Designing a Minibinder Against a Heme-Binding Protein: Course Notes

The target was a heme-binding protein from Mycoplasmatota; the sequence shown may be a single domain of it. The binder was a 73-residue minibinder. Nothing here was tested at the bench: the structures and every effect on binding are model predictions.

Target sequence: MALIETLKYKIIQDDGHIQIRAYDNILLASTKTKQNGRQDSGFNNVFQYISGNNQSKTKISMTTPVVTYEDEGNLVTGFYVPSKYGKDTVPQPSASNVFINEIESSLFAVIKFKGAWNEKNYEKHNQKLLAYIKLNKLTIISARFILRYSPPFVPALFRKNEIAYQVTRD

Starting binder sequence: DEEILALLFSADGGGFSEAARKLAVKMLRKALRRKKLSKSMKKLIRKLIKEIKNGDDNAMLFSQEVVDFVENQ

Co-folded model of the target and the binder:
Amino acid sequence: MALIETLKYKIIQDDGHIQIRAYDNILLASTKTKQNGRQDSGFNNVFQYISGNNQSKTKISMTTPVVTYEDEGNLVTGFYVPSKYGKDTVPQPSASNVFINEIESSLFAVIKFKGAWNEKNYEKHNQKLLAYIKLNKLTIISARFILRYSPPFVPALFRKNEIAYQVTRD
Amino acid sequence: DEEILALLFSADGGGFSEAARKLAVKMLRKALRRKKLSKSMKKLIRKLIKEIKNGDDNAMLFSQEVVDFVENQ
Repeated sequence: MALIETLKYKIIQDDGHIQIRAYDNILLASTKTKQNGRQDSGFNNVFQYISGNNQSKTKISMTTPVVTYEDEGNLVTGFYVPSKYGKDTVPQPSASNVFINEIESSLFAVIKFKGAWNEKNYEKHNQKLLAYIKLNKLTIISARFILRYSPPFVPALFRKNEIAYQVTRD
Repeated sequence: DEEILALLFSADGGGFSEAARKLAVKMLRKALRRKKLSKSMKKLIRKLIKEIKNGDDNAMLFSQEVVDFVENQ
């Protein structure tokens, strides 16, 4: 799909459904949900942000994956900012509940799987990934990331998903 | 069913098919009927429906988040 940019990485170790990947710096345009009852408005503000409601008045193309993780009891949803933008050139948000965050260049352990977007399915594959990380003597240094690549009209059983943890060797 | 999925997902080459857009709108209309939606979410869903009908690919992709949010409430 030439219109949809997908987050790039280098495969360092490939064990089929589980890989160790090196990512360059990742910029996310993010919002928090499920905290204090006001996080619903964040989705609208993020959509407005990508639609041009930002300090540069620039429409930003959406990419894949959409990234979800927990931070201090909040669910954070992050949209990968296209690679043509850097920290100094990314359009700055106008709304206070949209923020730009950066994940510095690092290694991730990733499991690829298909299926519905629910915790039962995530936990099943999460346990496989955690066992792999332990067996390969990696240290987890992040929350669990859920990466979702499929539009909503894709039947649940065919949706492409990944679980990822930032890791270090040793 | 994989042939149908491939047609909806990858057949357009340069965007989403009309069938895919109709499905996304149908899913968003179903979500709009949920009793527990905030005013902000209803406003977003209505805007996404309008933009999808106008061919906006960002709205198609972004609808994924709305569906995920609604399905996991």

The starting design was modelled as a bundle of four helices. Helices 1 and 2 leaned mainly on the target's F153, through binder residues such as L8, A20, L23 and M27. Helix 3 placed L44, K47 and L48 against the target's F43 and F47. Helix 4 made the most contacts: N58 hydrogen-bonded to the backbone of target I60 and M62, F62 sat among F43, V46, F47, M62 and F79, and E65 and D68 both formed salt bridges with target R148. Each mutant below was compared with the incumbent, the best design at that point.

1. The first mutant carried N72R, next to the binder's C-terminal end. N72 had used its side chain to hydrogen-bond to the backbone of target W117. The mutant ranked level with the starting design, which remained the incumbent. R72 made no steady contact with the target, so the lost hydrogen bond was probably worth little in the model.

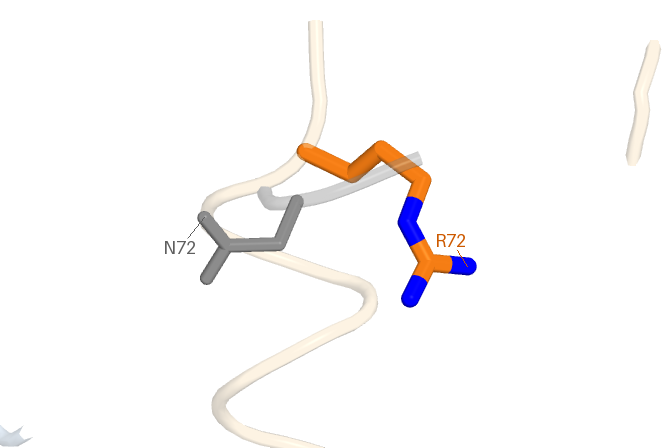
Close-up of N72R, with the old side chain in gray, the new one in orange and the target in blue; no target residue is close enough to be drawn. Each close-up shows one of several predicted models, with close polar atoms joined by dashes; the text counts only contacts that most of the models share.

2. Next came E65F, in the middle of helix 4. E65 had touched target F43, V66, T77 and F79 while forming its salt bridge with R148. The modelled interaction got stronger, and E65F was carried forward. F65 kept the four neighbors and added M62 and G78, though binder F62 lost its contact with F79. A likely reason is that a nonpolar aromatic ring suits this largely nonpolar pocket better than a charged group, even at the cost of a salt bridge.

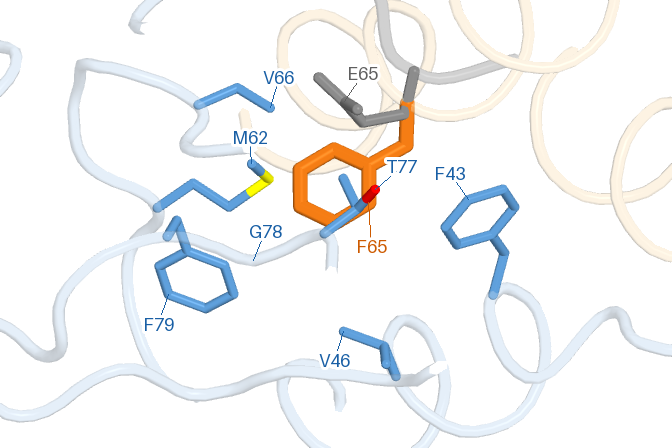
Close-up of E65F with target residues F43, V46, M62, V66, T77, G78 and F79.

3. The third mutant combined L44E/K47R/F69H. In the incumbent, L44 lay against target F43, N44 and F47, K47 against F47, and F69, near the end of helix 4, against T33 and F43. The combination was predicted to be severely damaging, and the incumbent stayed. The model could not place the mutant reliably, so its contacts cannot be read. Putting a negative charge at 44, beside two phenylalanines, may have contributed, but the three substitutions were not separated.

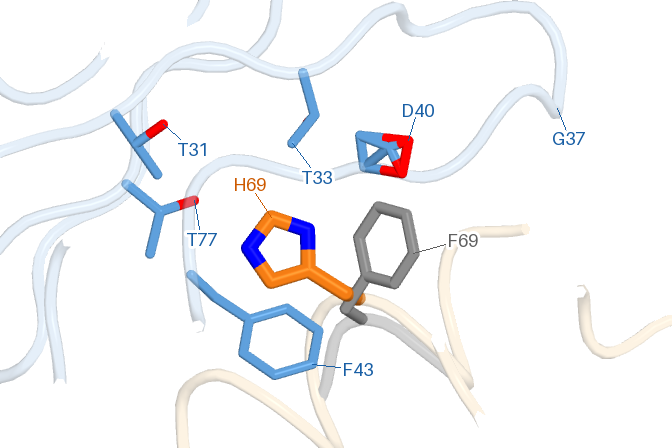
Close-up of F69H with target residues T31, T33, G37, D40, F43 and T77.

4. Another triple mutant followed, F9Y/L48A/L61N. F9, in a loop, had only a marginal contact with target I4; L48 on helix 3 touched F47; L61 on helix 4 touched I4 and M62. Predicted binding was far weaker, and the incumbent was kept. Again there was no dependable placement to examine. Two of the changes removed nonpolar bulk from the interface, a plausible cause, but the test cannot say which substitution mattered.

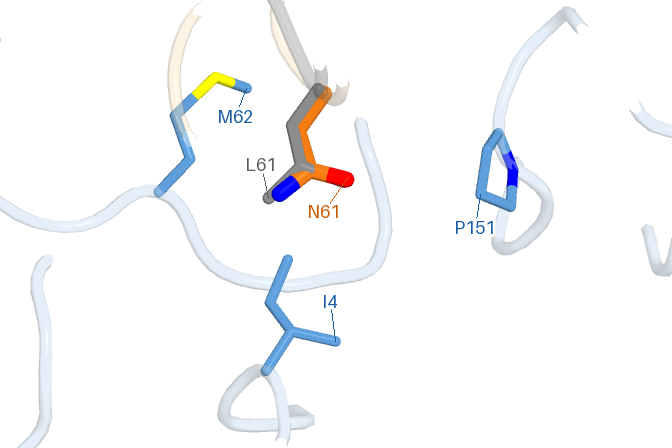
Close-up of L61N with target residues I4, M62 and P151.

5. F9Y was then made alone, replacing the same loop phenylalanine with its marginal hold on target I4. It was predicted to be tolerated, with no real change in rank, and was not carried forward. Y9 now met target M1 and L3, and binder D1 gained a salt bridge with target K114. Since F9Y did no harm alone, it is unlikely to explain the previous failure by itself.

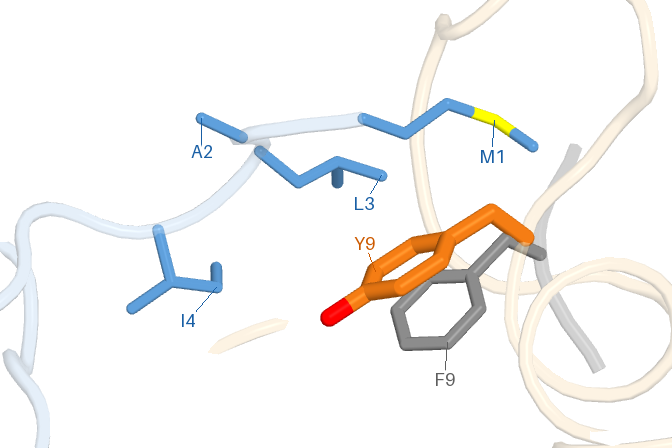
Close-up of F9Y with target residues M1, A2, L3 and I4.

6. K47R was also made alone. K47, on helix 3, had rested against target F47. In silico the mutant matched the incumbent, which stayed in place. R47 kept the F47 contact, and D1 again paired with target K114. Lysine and arginine are both long and positively charged, which probably explains the similar result.

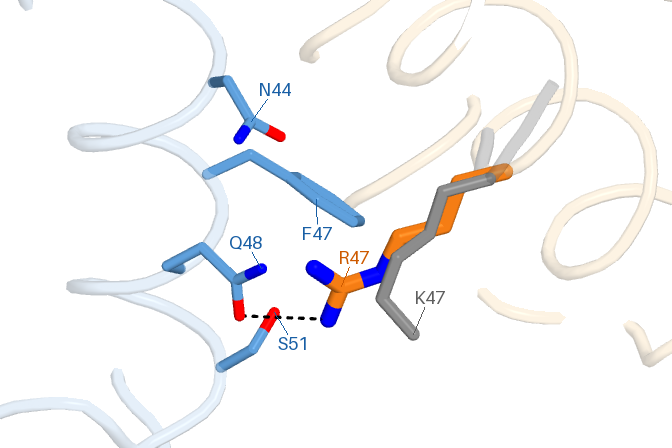
Close-up of K47R with target residues N44, F47, Q48 and S51.

7. D68P changed a position late in helix 4, where D68 had contacted target R148 and formed a salt bridge with it. This mutant outperformed the incumbent in silico and replaced it. P68 touched both W117 and R148 of the target. Nearby, the backbone of Q64 gained a hydrogen bond to R148 and F65 reached V46, while Q64 lost W117. Nonpolar contact with the tryptophan may have more than repaid the lost salt bridge.

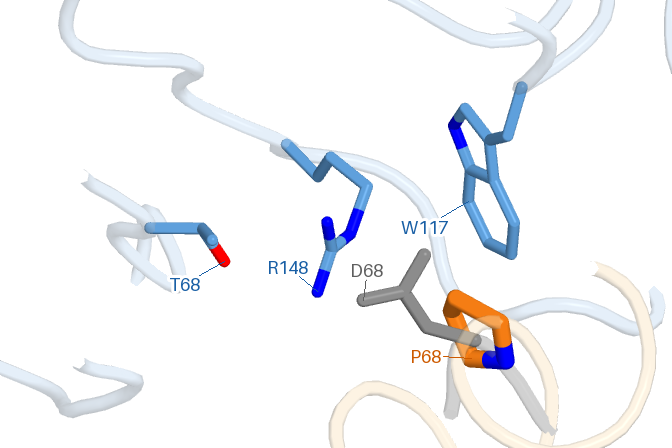
Close-up of D68P with target residues T68, W117 and R148.

8. The next mutant joined L8A/L44Y/F69L. L8 on helix 1 had touched target F153, L44 had touched F43, N44 and F47, and F69 had touched F43. It ranked far lower than the incumbent, which was retained. A8 still met F153, Y44 lost F47, and L69 had no steady target contact. Loss of aromatic contact at 69 is one possible cause, but the substitutions came together and none can be blamed alone.

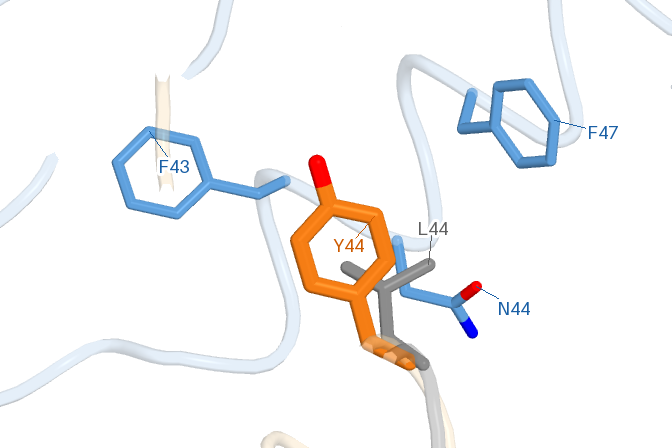
Close-up of L44Y with target residues F43, N44 and F47.

9. A59L enlarged a small residue on helix 4 that had touched target F47. The modelled interaction got weaker, and the incumbent stayed. L59 still met F47, but N58 lost its contact with target I50 and F62 lost F43, despite a few gains elsewhere. The extra bulk probably disturbed its neighbors in a tight space.

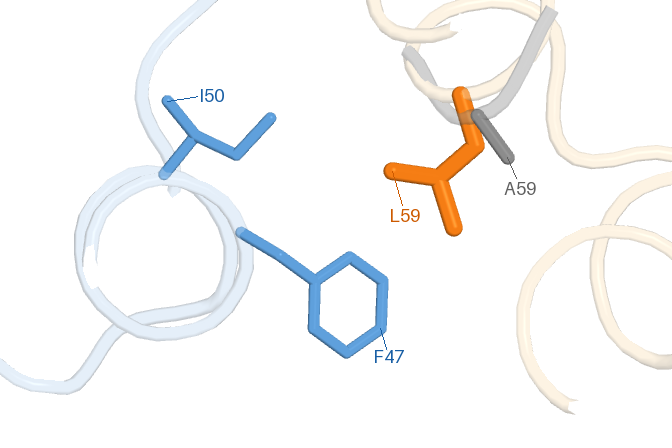
Close-up of A59L with target residues F47 and I50.

10. F69Y returned to the end of helix 4, where F69 had touched only target F43. The substitution was predicted to be advantageous, and it became part of the incumbent. Y69 touched T33, D40, F43 and L75, and its side chain hydrogen-bonded to D40 and to the backbone of G37. Tyrosine likely helped by keeping an aromatic ring while adding a polar hydroxyl group. Some contacts elsewhere were lost, including the Q64 backbone hydrogen bond to R148.

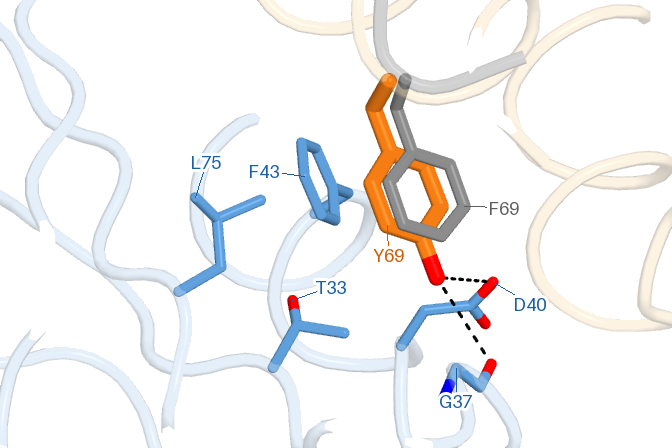
Close-up of F69Y with target residues T33, G37, D40, F43 and L75.

11. K47L put a nonpolar residue where K47 had touched target F47. Its rank was essentially unchanged, so the incumbent stood. L47 kept the F47 contact, and binder D56 regained a salt bridge with target K59. The positive charge at 47 therefore seems dispensable in the model.

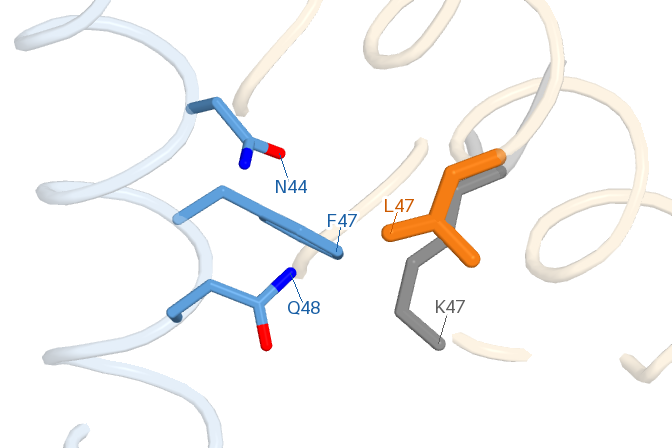
Close-up of K47L with target residues N44, F47 and Q48.

12. L61R exchanged a nonpolar residue for a charged one on helix 4, where L61 had touched target I4 and M62. Predicted binding held steady, and the substitution was not adopted. R61 still reached both residues, although binder L5 lost V154. Arginine's long side chain may have preserved enough contact to offset the change in polarity.

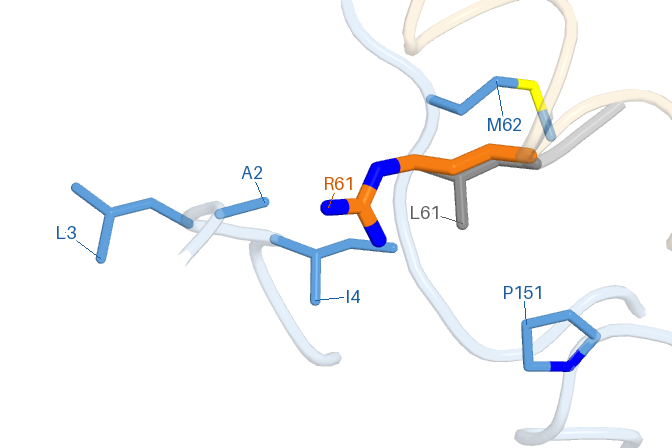
Close-up of L61R with target residues A2, L3, I4, M62 and P151.

13. K47R was tried again, now on the improved incumbent, with K47 still against target F47. The result was another tie, and lysine was kept. R47 held the F47 contact, while L5 lost V154. As before, the similar size and charge of the two residues offer a simple explanation.

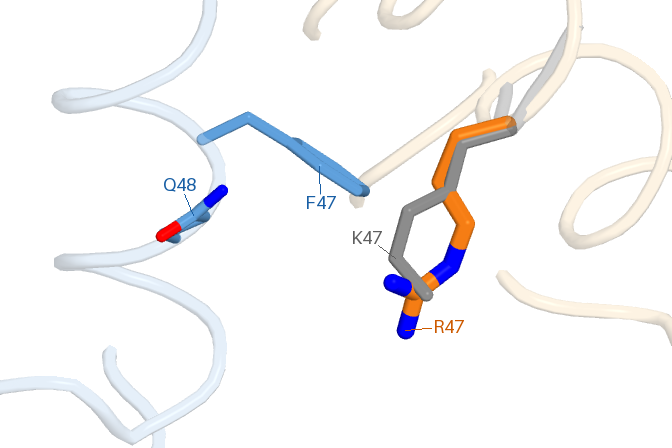
Close-up of K47R with target residues F47 and Q48.

14. This mutant combined I4L/K35Y/Q64M. I4 on helix 1 had touched target F158, and K35, in a loop, had no steady target contact. Q64 on helix 4 had touched V66, S150 and P151 and hydrogen-bonded to the backbone of R148. The mutant ranked higher, and all three substitutions were carried forward. M64 contacted T64, V66, R148, Y149, S150 and P151; L4 kept only a slight contact with F158, and Y35 had none that was steady. Methionine's flexible nonpolar side chain may have helped, but the gain belongs to the set.

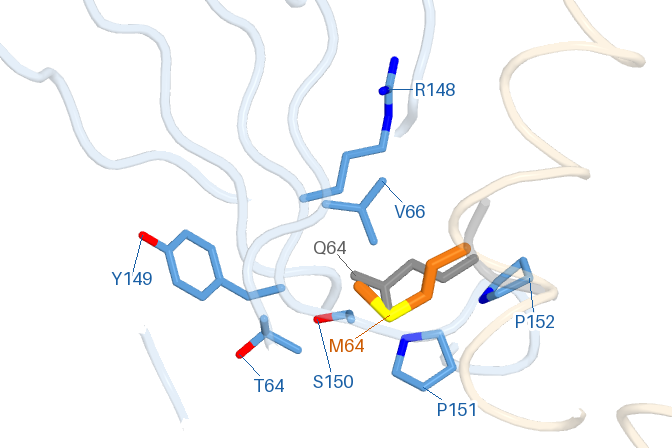
Close-up of Q64M with target residues T64, V66, R148, Y149, S150, P151 and P152.

15. F65E restored the original glutamate in the newer background. F65 had touched target F43, V46, V66, T77, G78 and F79. The mutant underperformed in silico, and F65 was retained. E65 kept only V66, T77 and G78, while F62 lost I50 and M64 lost T64. This agrees with the earlier comparison: a charged side chain probably fits this nonpolar surface less well than phenylalanine.

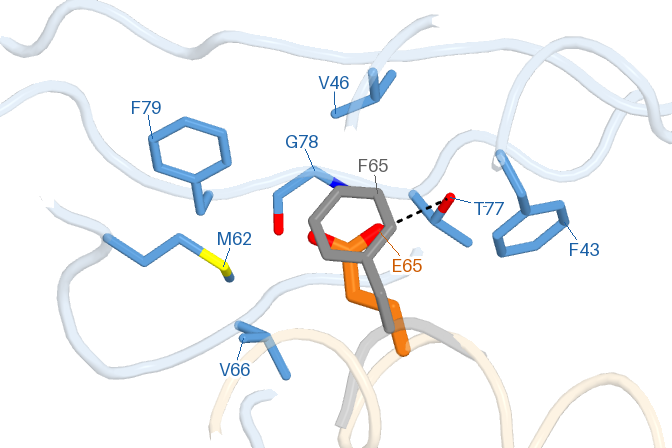
Close-up of F65E with target residues F43, V46, M62, V66, T77, G78 and F79.

16. The last mutant, D57N, removed a negative charge at the start of helix 4, where D57 had only a slight contact with target M1. It ranked alongside the incumbent, which did not change. N57 had no steady target contact, and N58 lost S61. A residue with so little contact to lose would be expected to matter little.

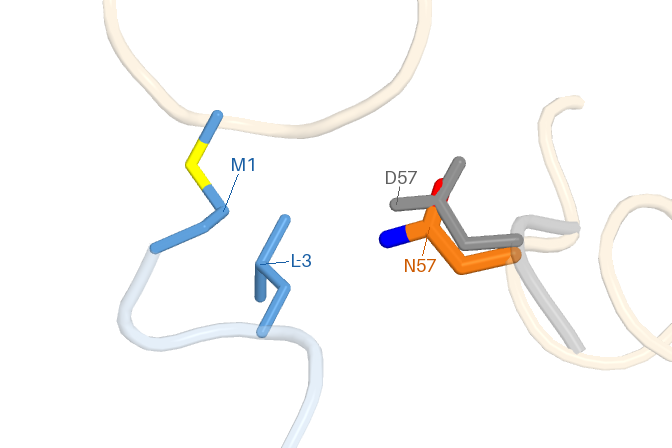
Close-up of D57N with target residues M1 and L3.

The overall best was therefore the mutant from paragraph 14, carrying I4L/K35Y/Q64M/E65F/D68P/F69Y relative to the start. Its predicted binding was far stronger than that of the starting design.

Final binder sequence: DEELLALLFSADGGGFSEAARKLAVKMLRKALRRYKLSKSMKKLIRKLIKEIKNGDDNAMLFSMFVVPYVENQ

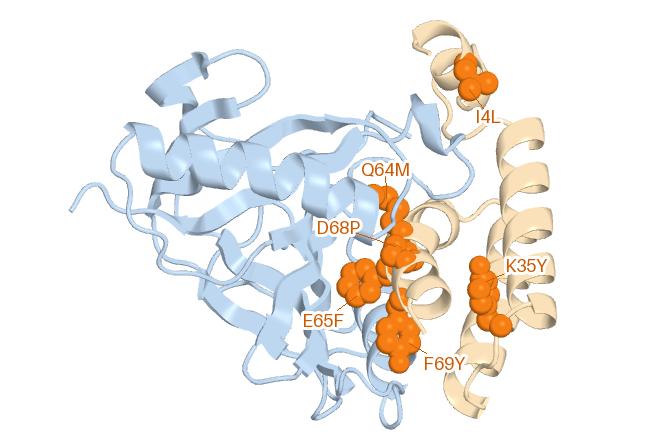
The whole final complex, with the target in pale blue, the binder in pale orange and the side chains that differ from the start as orange spheres.

What this target wants from a binder, so far as the predictions show, is a well-fitted helix 4. Position 65 favored phenylalanine over glutamate in both directions, against the target's F43, V66, T77 and G78. Position 69 favored tyrosine, which combines an aromatic ring with hydrogen bonds near G37 and D40; histidine and leucine there appeared only in combinations that failed. Position 68 favored proline over aspartate beside W117 and R148. Methionine at 64 is promising, but its effect was never separated from I4L and K35Y.

Position 59 favored small alanine over leucine. Position 47 accepted lysine, arginine or leucine against F47, so contact seems to matter more than charge. Position 61 tolerated arginine, while asparagine was seen only in a failed combination. Changes at 9, 57 and 72 made little difference. L8, L44 and L48 are best kept nonpolar as a precaution, since their replacements were tested only in failed groups. F62 and N58 make many contacts but were never substituted, so their importance remains an inference.

The predictions favor avoiding charge at 65, added bulk at 59, and several simultaneous changes to residues already in contact. They also advise against keeping a salt bridge for its own sake: twice, replacing one with a less polar contact ranked higher.